Mutating a minibinder against a Rhodococcus anti-sigma-factor antagonist

The target was an anti-sigma-factor antagonist from Rhodococcus.

Target sequence: MTVPQRIAAQVDSVPSGWSARPIRSDIPAERAVGAEFSAQKIEPDLVWIDVRGEIDIRNAHALHAFTHRQLEESIRMVVDLGAVEFFGAAGLSVFDDLDERARALNVRWALLSGRPVERLLRVADEAIAAKACKTREAALAAVAPVT

Starting minibinder: MARFDFTRFDVAEAFDEAQRIPDEDRRDLMRDIVLILDGLAQGEDRERIRRQLRKVVAAYEVDDALYIHLSRVLDEEDGYEELLDYLRRNGYLR

Modelled complex:
């Protein structure tokens, strides 16, 4: 089942009733040479990062920075690379320290891969390869709230 | 072997060797070359491989000599050995 779960987040003064309506990030799409990144909160505590175009030496640092900013903004995250047309080896830097940082922040995250990314998984860090999912449903399950 | 001998290509070993290249741009370029060769070993469609090669060339502004050696891997019996010799002579590999 792909229906997102809502979580009432309690941080000091934060009201418990996060809205039932979807929270959409108004973060504008970031454009880098050859690629575009966007983020959308599809649940109050789940951010979905959409990446389009080509990831290579020209823009990998920008995607790294973008991803890490989103990691600090939520407790569940999906990096959706399904629309990426090319993912070069420079793109592996996007994942530098990502899993370590996510564990330190108690963020559950998953990678939704596409074919260009899957060729890299054969050489990726085992921790990153273990986060890869082939479907949206699998990615949502991988980041489901802990009971 | 008529072309690339994929039965002897170990993508993980080649990728680890490329990580030892000190120059960041050359390291990433060499890792992309390794992934193109892995695609050949995995039986990827040759037109898809050529598109990947073109994207690598564009991203790194690769000179003509390297491009020629890379393209020969796809088409010529000894292209892989010539590519390796070129990479060693030019400091991409030991």
């Amino acid at each position: 089942m792909t229906v997102p779960q809502r979580i009432a987040a309690q941080v000091d003064s934060v009201p418990s009733g996060w809205s039932a309506r979807p929270i959409r990030s108004d973060i504008p799409a970031e454009r880098a040479v050859g690629a575009e990144f966007s983020a959308q909160k599809i649940e109050p505590d789940l951010v979905w990062i959409d990446v389009r175009g080509e990831i290579d030496i020209r823009n990998a640092h920008a995607l790294h920075a973008f991803t890490h900013r989103q990691l600090e903004e939520s407790i569940r995250m999906v990096v959706d690379l399904g629309a990426v047309e090319f993912f070069g080896a420079a793109g592996l830097s996007v994942f530098d320290d990502l899993d370590e940082r996510a564990r330190a922040l108690n963020v559950r995250w998953a990678l939704l891969s596409g074919r260009p990314v899957e060729r890299l998984l054969r050489v990726a860090d085992e921790a990153i390869a273990a986060k890869a999912c082939k479907t949206r449903e699998a990615a949502l399950a991988a980041v489901a709230p802990v009971t | 072997m008529a072309r690339f001998d994929f039965t002897r290509f170990d993508v993980a070993e080649a990728f680890d060797e490329a990580q030892r290249i000190p120059d960041e741009d050359r390291r990433d370029l060499m890792r992309d070359i390794v992934l193109i060769l892995d695609g050949l070993a995995q039986g990827e469609d040759r037109e898809r491989i050529r598109r990947q090669l073109r994207k690598v060339v564009a991203a790194y502004e690769v000179d003509d000599a390297l491009y020629i050696h890379l393209s020969r891997v796809l088409d010529e019996e000894d292209g892989y050995e010539e590519l390796l010799d070129y990479l060693r002579r030019n400091g991409y590999l030991r």

All structures and changes in binding described here were computed, not measured.

The first variant combined E44R, in a binder loop that grazed target Arg115, with V56Y, in helix 3, where the valine rested on target Phe86. It ranked far lower than the starting design, which remained the template. No reliable pose emerged, though tyrosine may have been too bulky and arginine repelled by Arg115.

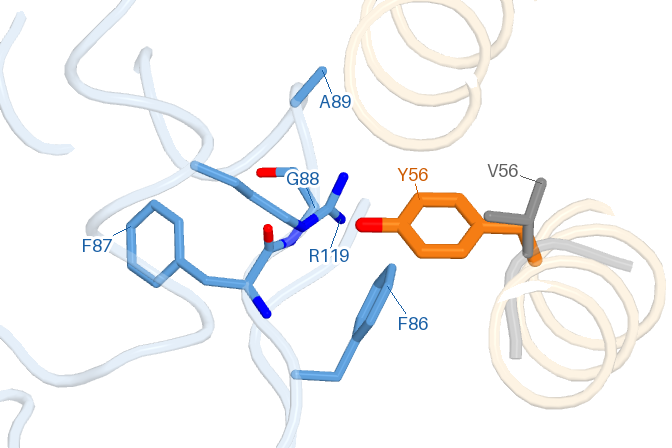
V56Y, overlaid on the earlier pose near target Phe86 and Arg119, with the old side chain gray, the new one orange and target residues blue. Dashes in these pictures mark polar contacts in a single prediction; the text counts only contacts that most of the models share.

Next came V11L in helix 1 with D25W and R31L in helix 2, replacing residues that touched target Val123, Ile57 (faintly) and Ala89, respectively. The ranking hardly moved, and none was kept. Binder Leu11 additionally reached target Arg122 and Leu31 stayed on Ala89, but Trp25 found no lasting partner. Gains and losses elsewhere may have cancelled.

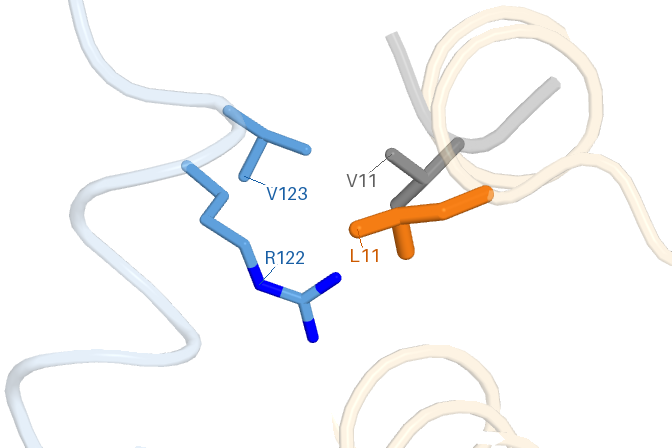
V11L beside target Arg122 and Val123.

D28I, I36E and Q52E altered binder residues that lay against target Ala90, brushed Arg119 and leaned on Phe86, respectively. The set was expected to hurt binding and was dropped. Without a trustworthy pose, the loss could not be traced to any one mutation.

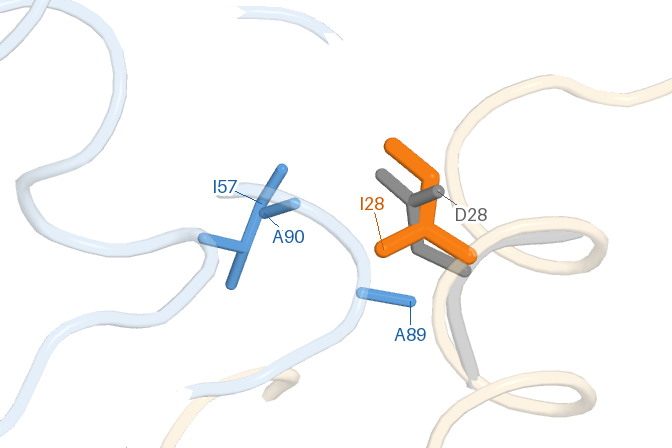
D28I with target Ile57, Ala89 and Ala90.

R31I and R48Y replaced two binder arginines, one on target Ala89 and the other, in helix 3, close to target Arg115. The modelled interface improved, and this variant became the template. Both new residues kept those partners, and binder Lys55 gained a salt bridge to target Glu85. Tyrosine can lie against an arginine without repelling it, so relief of like charges was a plausible contributor.

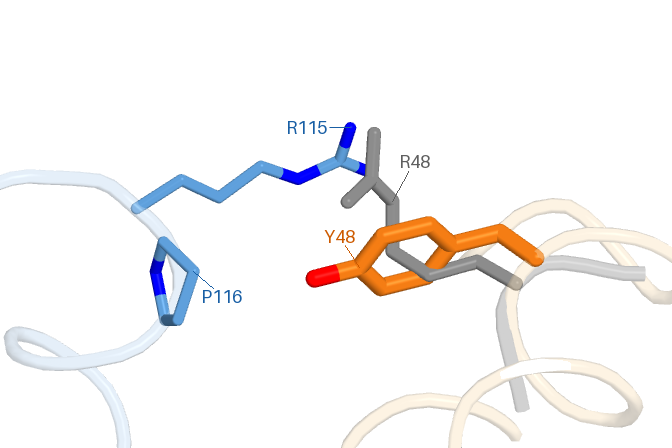
R48Y next to target Arg115 and Pro116.

D28Y changed an aspartate now sitting on target Ala89 and Ala90, while A58R changed a helix 3 alanine with no regular partner. The variant was predicted to bind more tightly, and both mutations were carried forward. Binder Tyr28 covered Ile57 as well as the two alanines, and binder Arg58 paired with target Glu54. Either could have helped, since a ring suits that nonpolar patch and a positive charge suits the acidic loop.

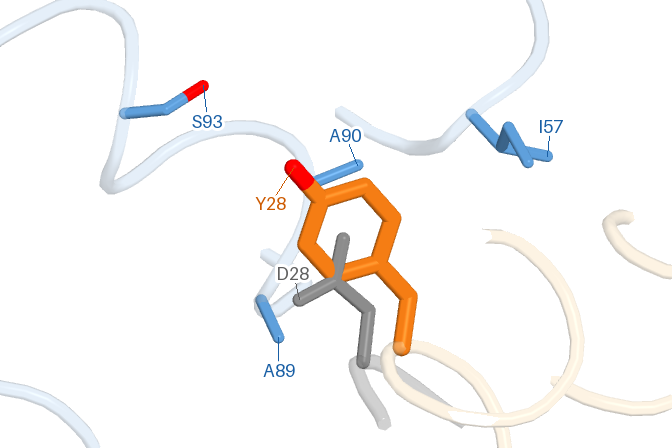
D28Y among target Ile57, Ala89, Ala90 and Ser93.

L35F, Y48L and A59P were tried together. Binder Leu35 had nestled against target Arg119, Leu120 and Val123, Tyr48 against Arg115, and Ala59 against Asp56. The modelled interaction was about as strong as before, so the template stood. Phe35 kept the same neighbours and Pro59 added target Arg58, while Leu48 let go of Arg115, suggesting that this contact was dispensable or its loss offset.

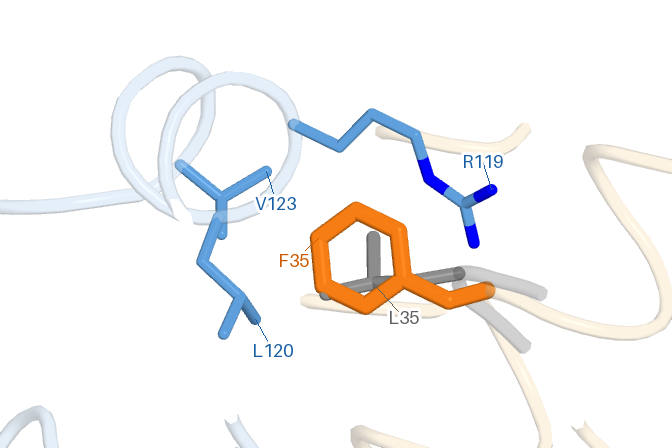
L35F against target Arg119, Leu120 and Val123.

D32E and K55R each preserved a charge. Binder Asp32 had touched target Gly88 and hydrogen-bonded to the Ala89 backbone, and Lys55 had lain on Phe86 while bridging Glu54 and Glu85. The modelled interaction got much weaker, and both were discarded. Glu32 kept its contacts and added a salt bridge to target Arg119, while Arg55 traded the Glu85 salt bridge for a backbone hydrogen bond. Binder Gln52 and Val56 lost their holds on Glu85 and Phe86, so the larger side chains may have disturbed a close fit.

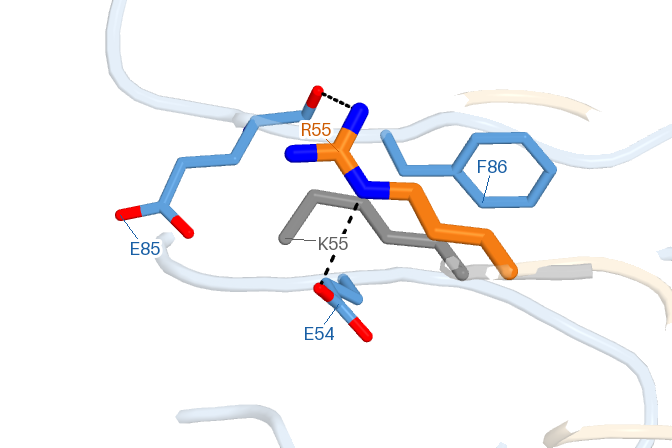
K55R with target Glu54, Glu85 and Phe86.

D32T revisited that aspartate, alongside Q52V, where the glutamine touched target Phe86 and hydrogen-bonded to the Glu85 backbone. This variant ranked far below the template and was set aside. Its placement was uncertain, but valine cannot form that hydrogen bond, and threonine may have been a poor substitute for a carboxylate at the Ala89 backbone.

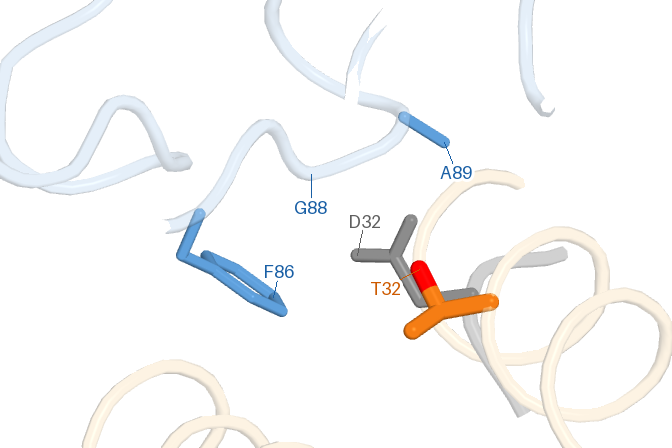
D32T near target Phe86, Gly88 and Ala89.

F15M exchanged a helix 1 ring resting on target Val123, and K55V removed the lysine spanning Glu54 and Glu85. The pair was predicted to bind more weakly and went no further. Binder Met15 still met Val123, and Val55 still touched Glu54 and Phe86, but both salt bridges were gone, which seemed the likeliest cost.

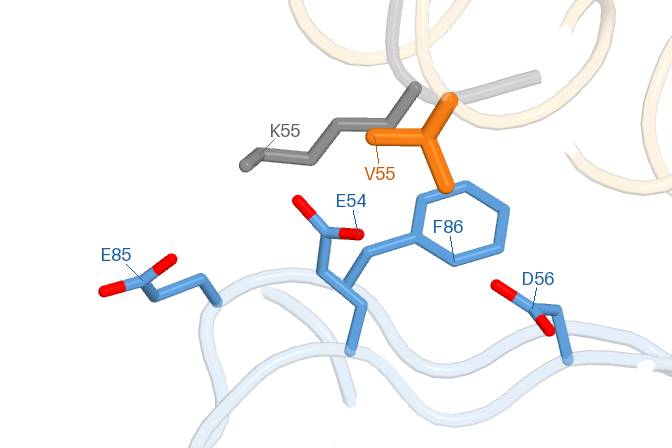
K55V with target Glu54, Asp56, Glu85 and Phe86.

I31A, E44A and V56A trimmed binder residues that had, respectively, contacted target Ala89, formed a salt bridge with Arg115 and rested on Phe86. This was expected to help, and the variant took over as template. Ala56 still reached Phe86, whereas Ala31 and Ala44 only skimmed their partners. The contacts did not explain the gain, although smaller side chains may have let the helices settle more comfortably.

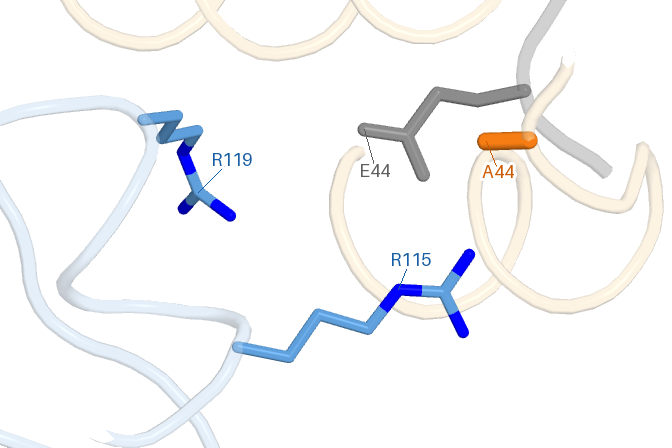
E44A beside target Arg115 and Arg119.

The following variant carried F15W, D38E and Q52R. Binder Phe15 had touched target Val123, Asp38 in helix 2 had paired with Arg122, and Gln52 had hydrogen-bonded to Arg119 and the Glu85 backbone. The modelled interface deteriorated sharply, leaving the template in place. In a shifted pose, Trp15 spread onto target Ala89, Leu92 and Leu120, Glu38 added Arg119, and Arg52 bridged Glu54 and Asp56 but approached the like charge of target Arg58. These gains apparently could not repay the loss of Gln52's hydrogen bonds and the loosening of binder Tyr28 and Asp32.

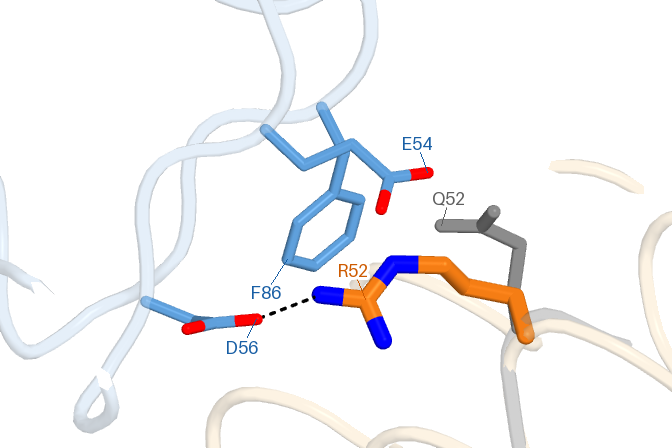
Q52R near target Glu54, Asp56 and Phe86, with the old binder laid onto the new pose.

Q42K altered a helix 2 glutamine at the fringe of target Arg122, and A59N the alanine on target Asp56. Predicted binding was much weaker, and neither was retained. Asn59 hydrogen-bonded to Asp56, but Lys42 brought a positive charge beside Arg122, and binder Lys55 lay less closely on Glu54. Repulsion probably contributed, though the asparagine could not be excluded.

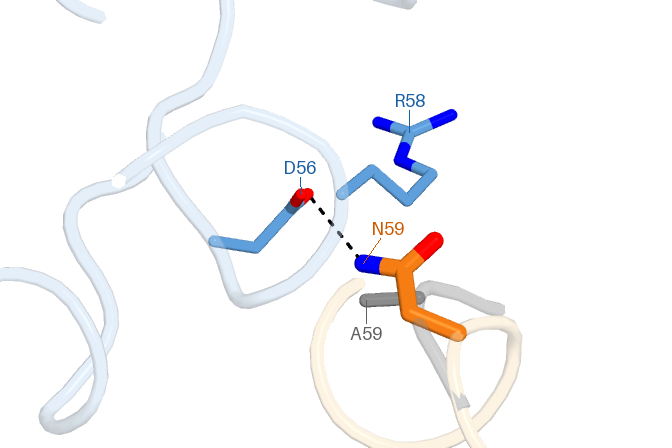
A59N with target Asp56 and Arg58.

A44E restored the glutamate where alanine grazed target Arg115, and Q52D replaced the glutamine linking Glu85 and Arg119. The variant ranked lower and was not adopted. Both acids formed salt bridges with Arg119, and Glu44 also with Arg115, yet the hydrogen bond to the Glu85 backbone vanished, as did binder Lys55's salt bridge to that residue. Aspartate lacks glutamine's hydrogen-bond donor, which may have mattered more than the added charge.

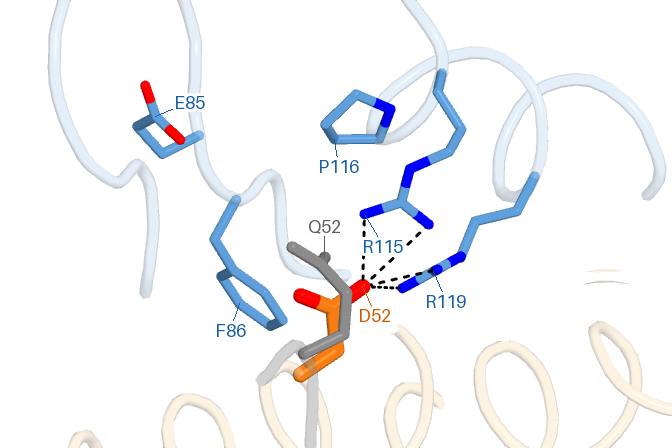
Q52D among target Glu85, Phe86, Arg115 and Arg119.

Y28D, D38M and R54D changed the binder's tyrosine on target Ile57, Ala89 and Ala90, its aspartate on Arg122, and a helix 3 arginine with no consistent contact. They were expected to hurt badly and were left behind. No dependable pose was found, but giving up both nonpolar cover and a salt bridge could account for the drop.

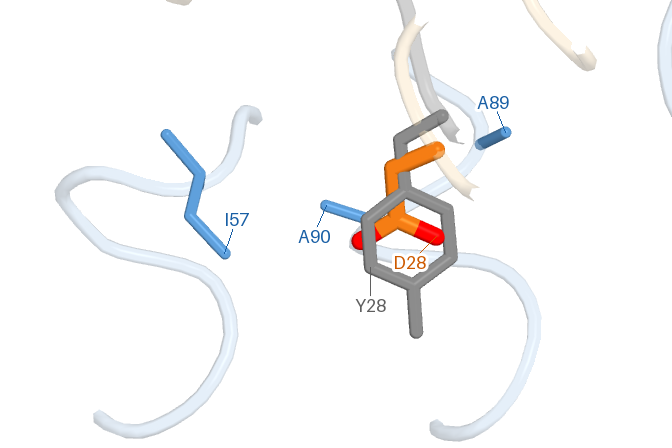
Y28D with target Ile57, Ala89 and Ala90.

G39D gave a side chain to a helix 2 glycine that had no stable contact, while A44E again replaced the alanine near target Arg115. The ranking was essentially unchanged, as was the template. Binder Asp39 bridged target Arg119 and Arg122, and Glu44 bridged Arg115. Perhaps water competed for these charges, leaving little net benefit.

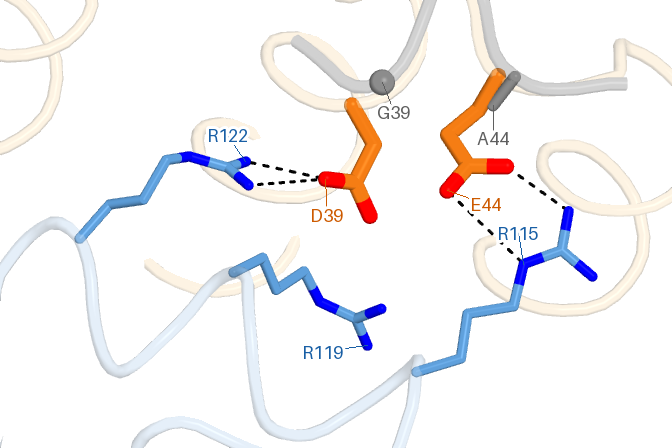
G39D and A44E facing target Arg115, Arg119 and Arg122.

The best design was therefore the triple-alanine variant, carrying D28Y, R31A, E44A, R48Y, V56A and A58R relative to the start. It ranked far higher than the starting design, with a confidently predicted interface.

Final sequence: MARFDFTRFDVAEAFDEAQRIPDEDRRYLMADIVLILDGLAQGADREYIRRQLRKAVRAYEVDDALYIHLSRVLDEEDGYEELLDYLRRNGYLR

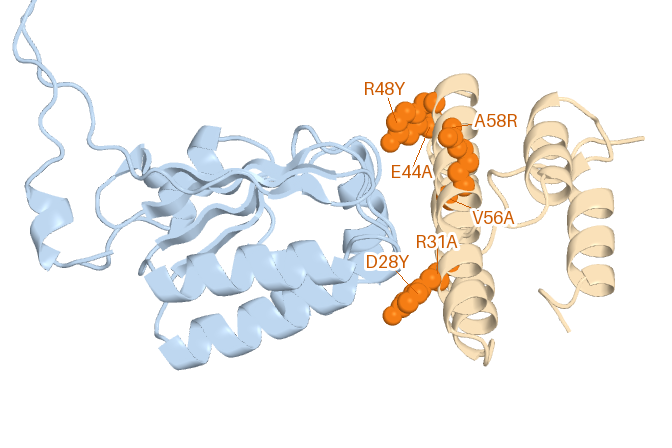
The final complex, with the target pale blue, the binder pale orange and side chains that differ from the start as orange spheres.

Since mutations always came in groups, preferences at single positions remained inferences. The predictions favored nonpolar cover on two target patches, with binder Tyr28 and Tyr60 around Ile57, Ala89 and Ala90, and Phe15 and Leu35 around Leu120 and Val123. They also favored a precise set of polar binder residues: Asp32 at the target's Ala89 backbone, Asp38 at Arg122, Gln52 between Glu85 and Arg119, and Lys55 across Glu54 and Glu85. Every variant that altered one of these four ranked lower, even when charge was conserved.

Elsewhere, the models preferred a small residue at binder position 56 against target Phe86 and an uncharged one at 48, and accepted alanine at 31 and 44. They argued against positive charge beside target Arg115 or Arg122, and against adding bulk or extra salt bridges at the expense of the existing fit.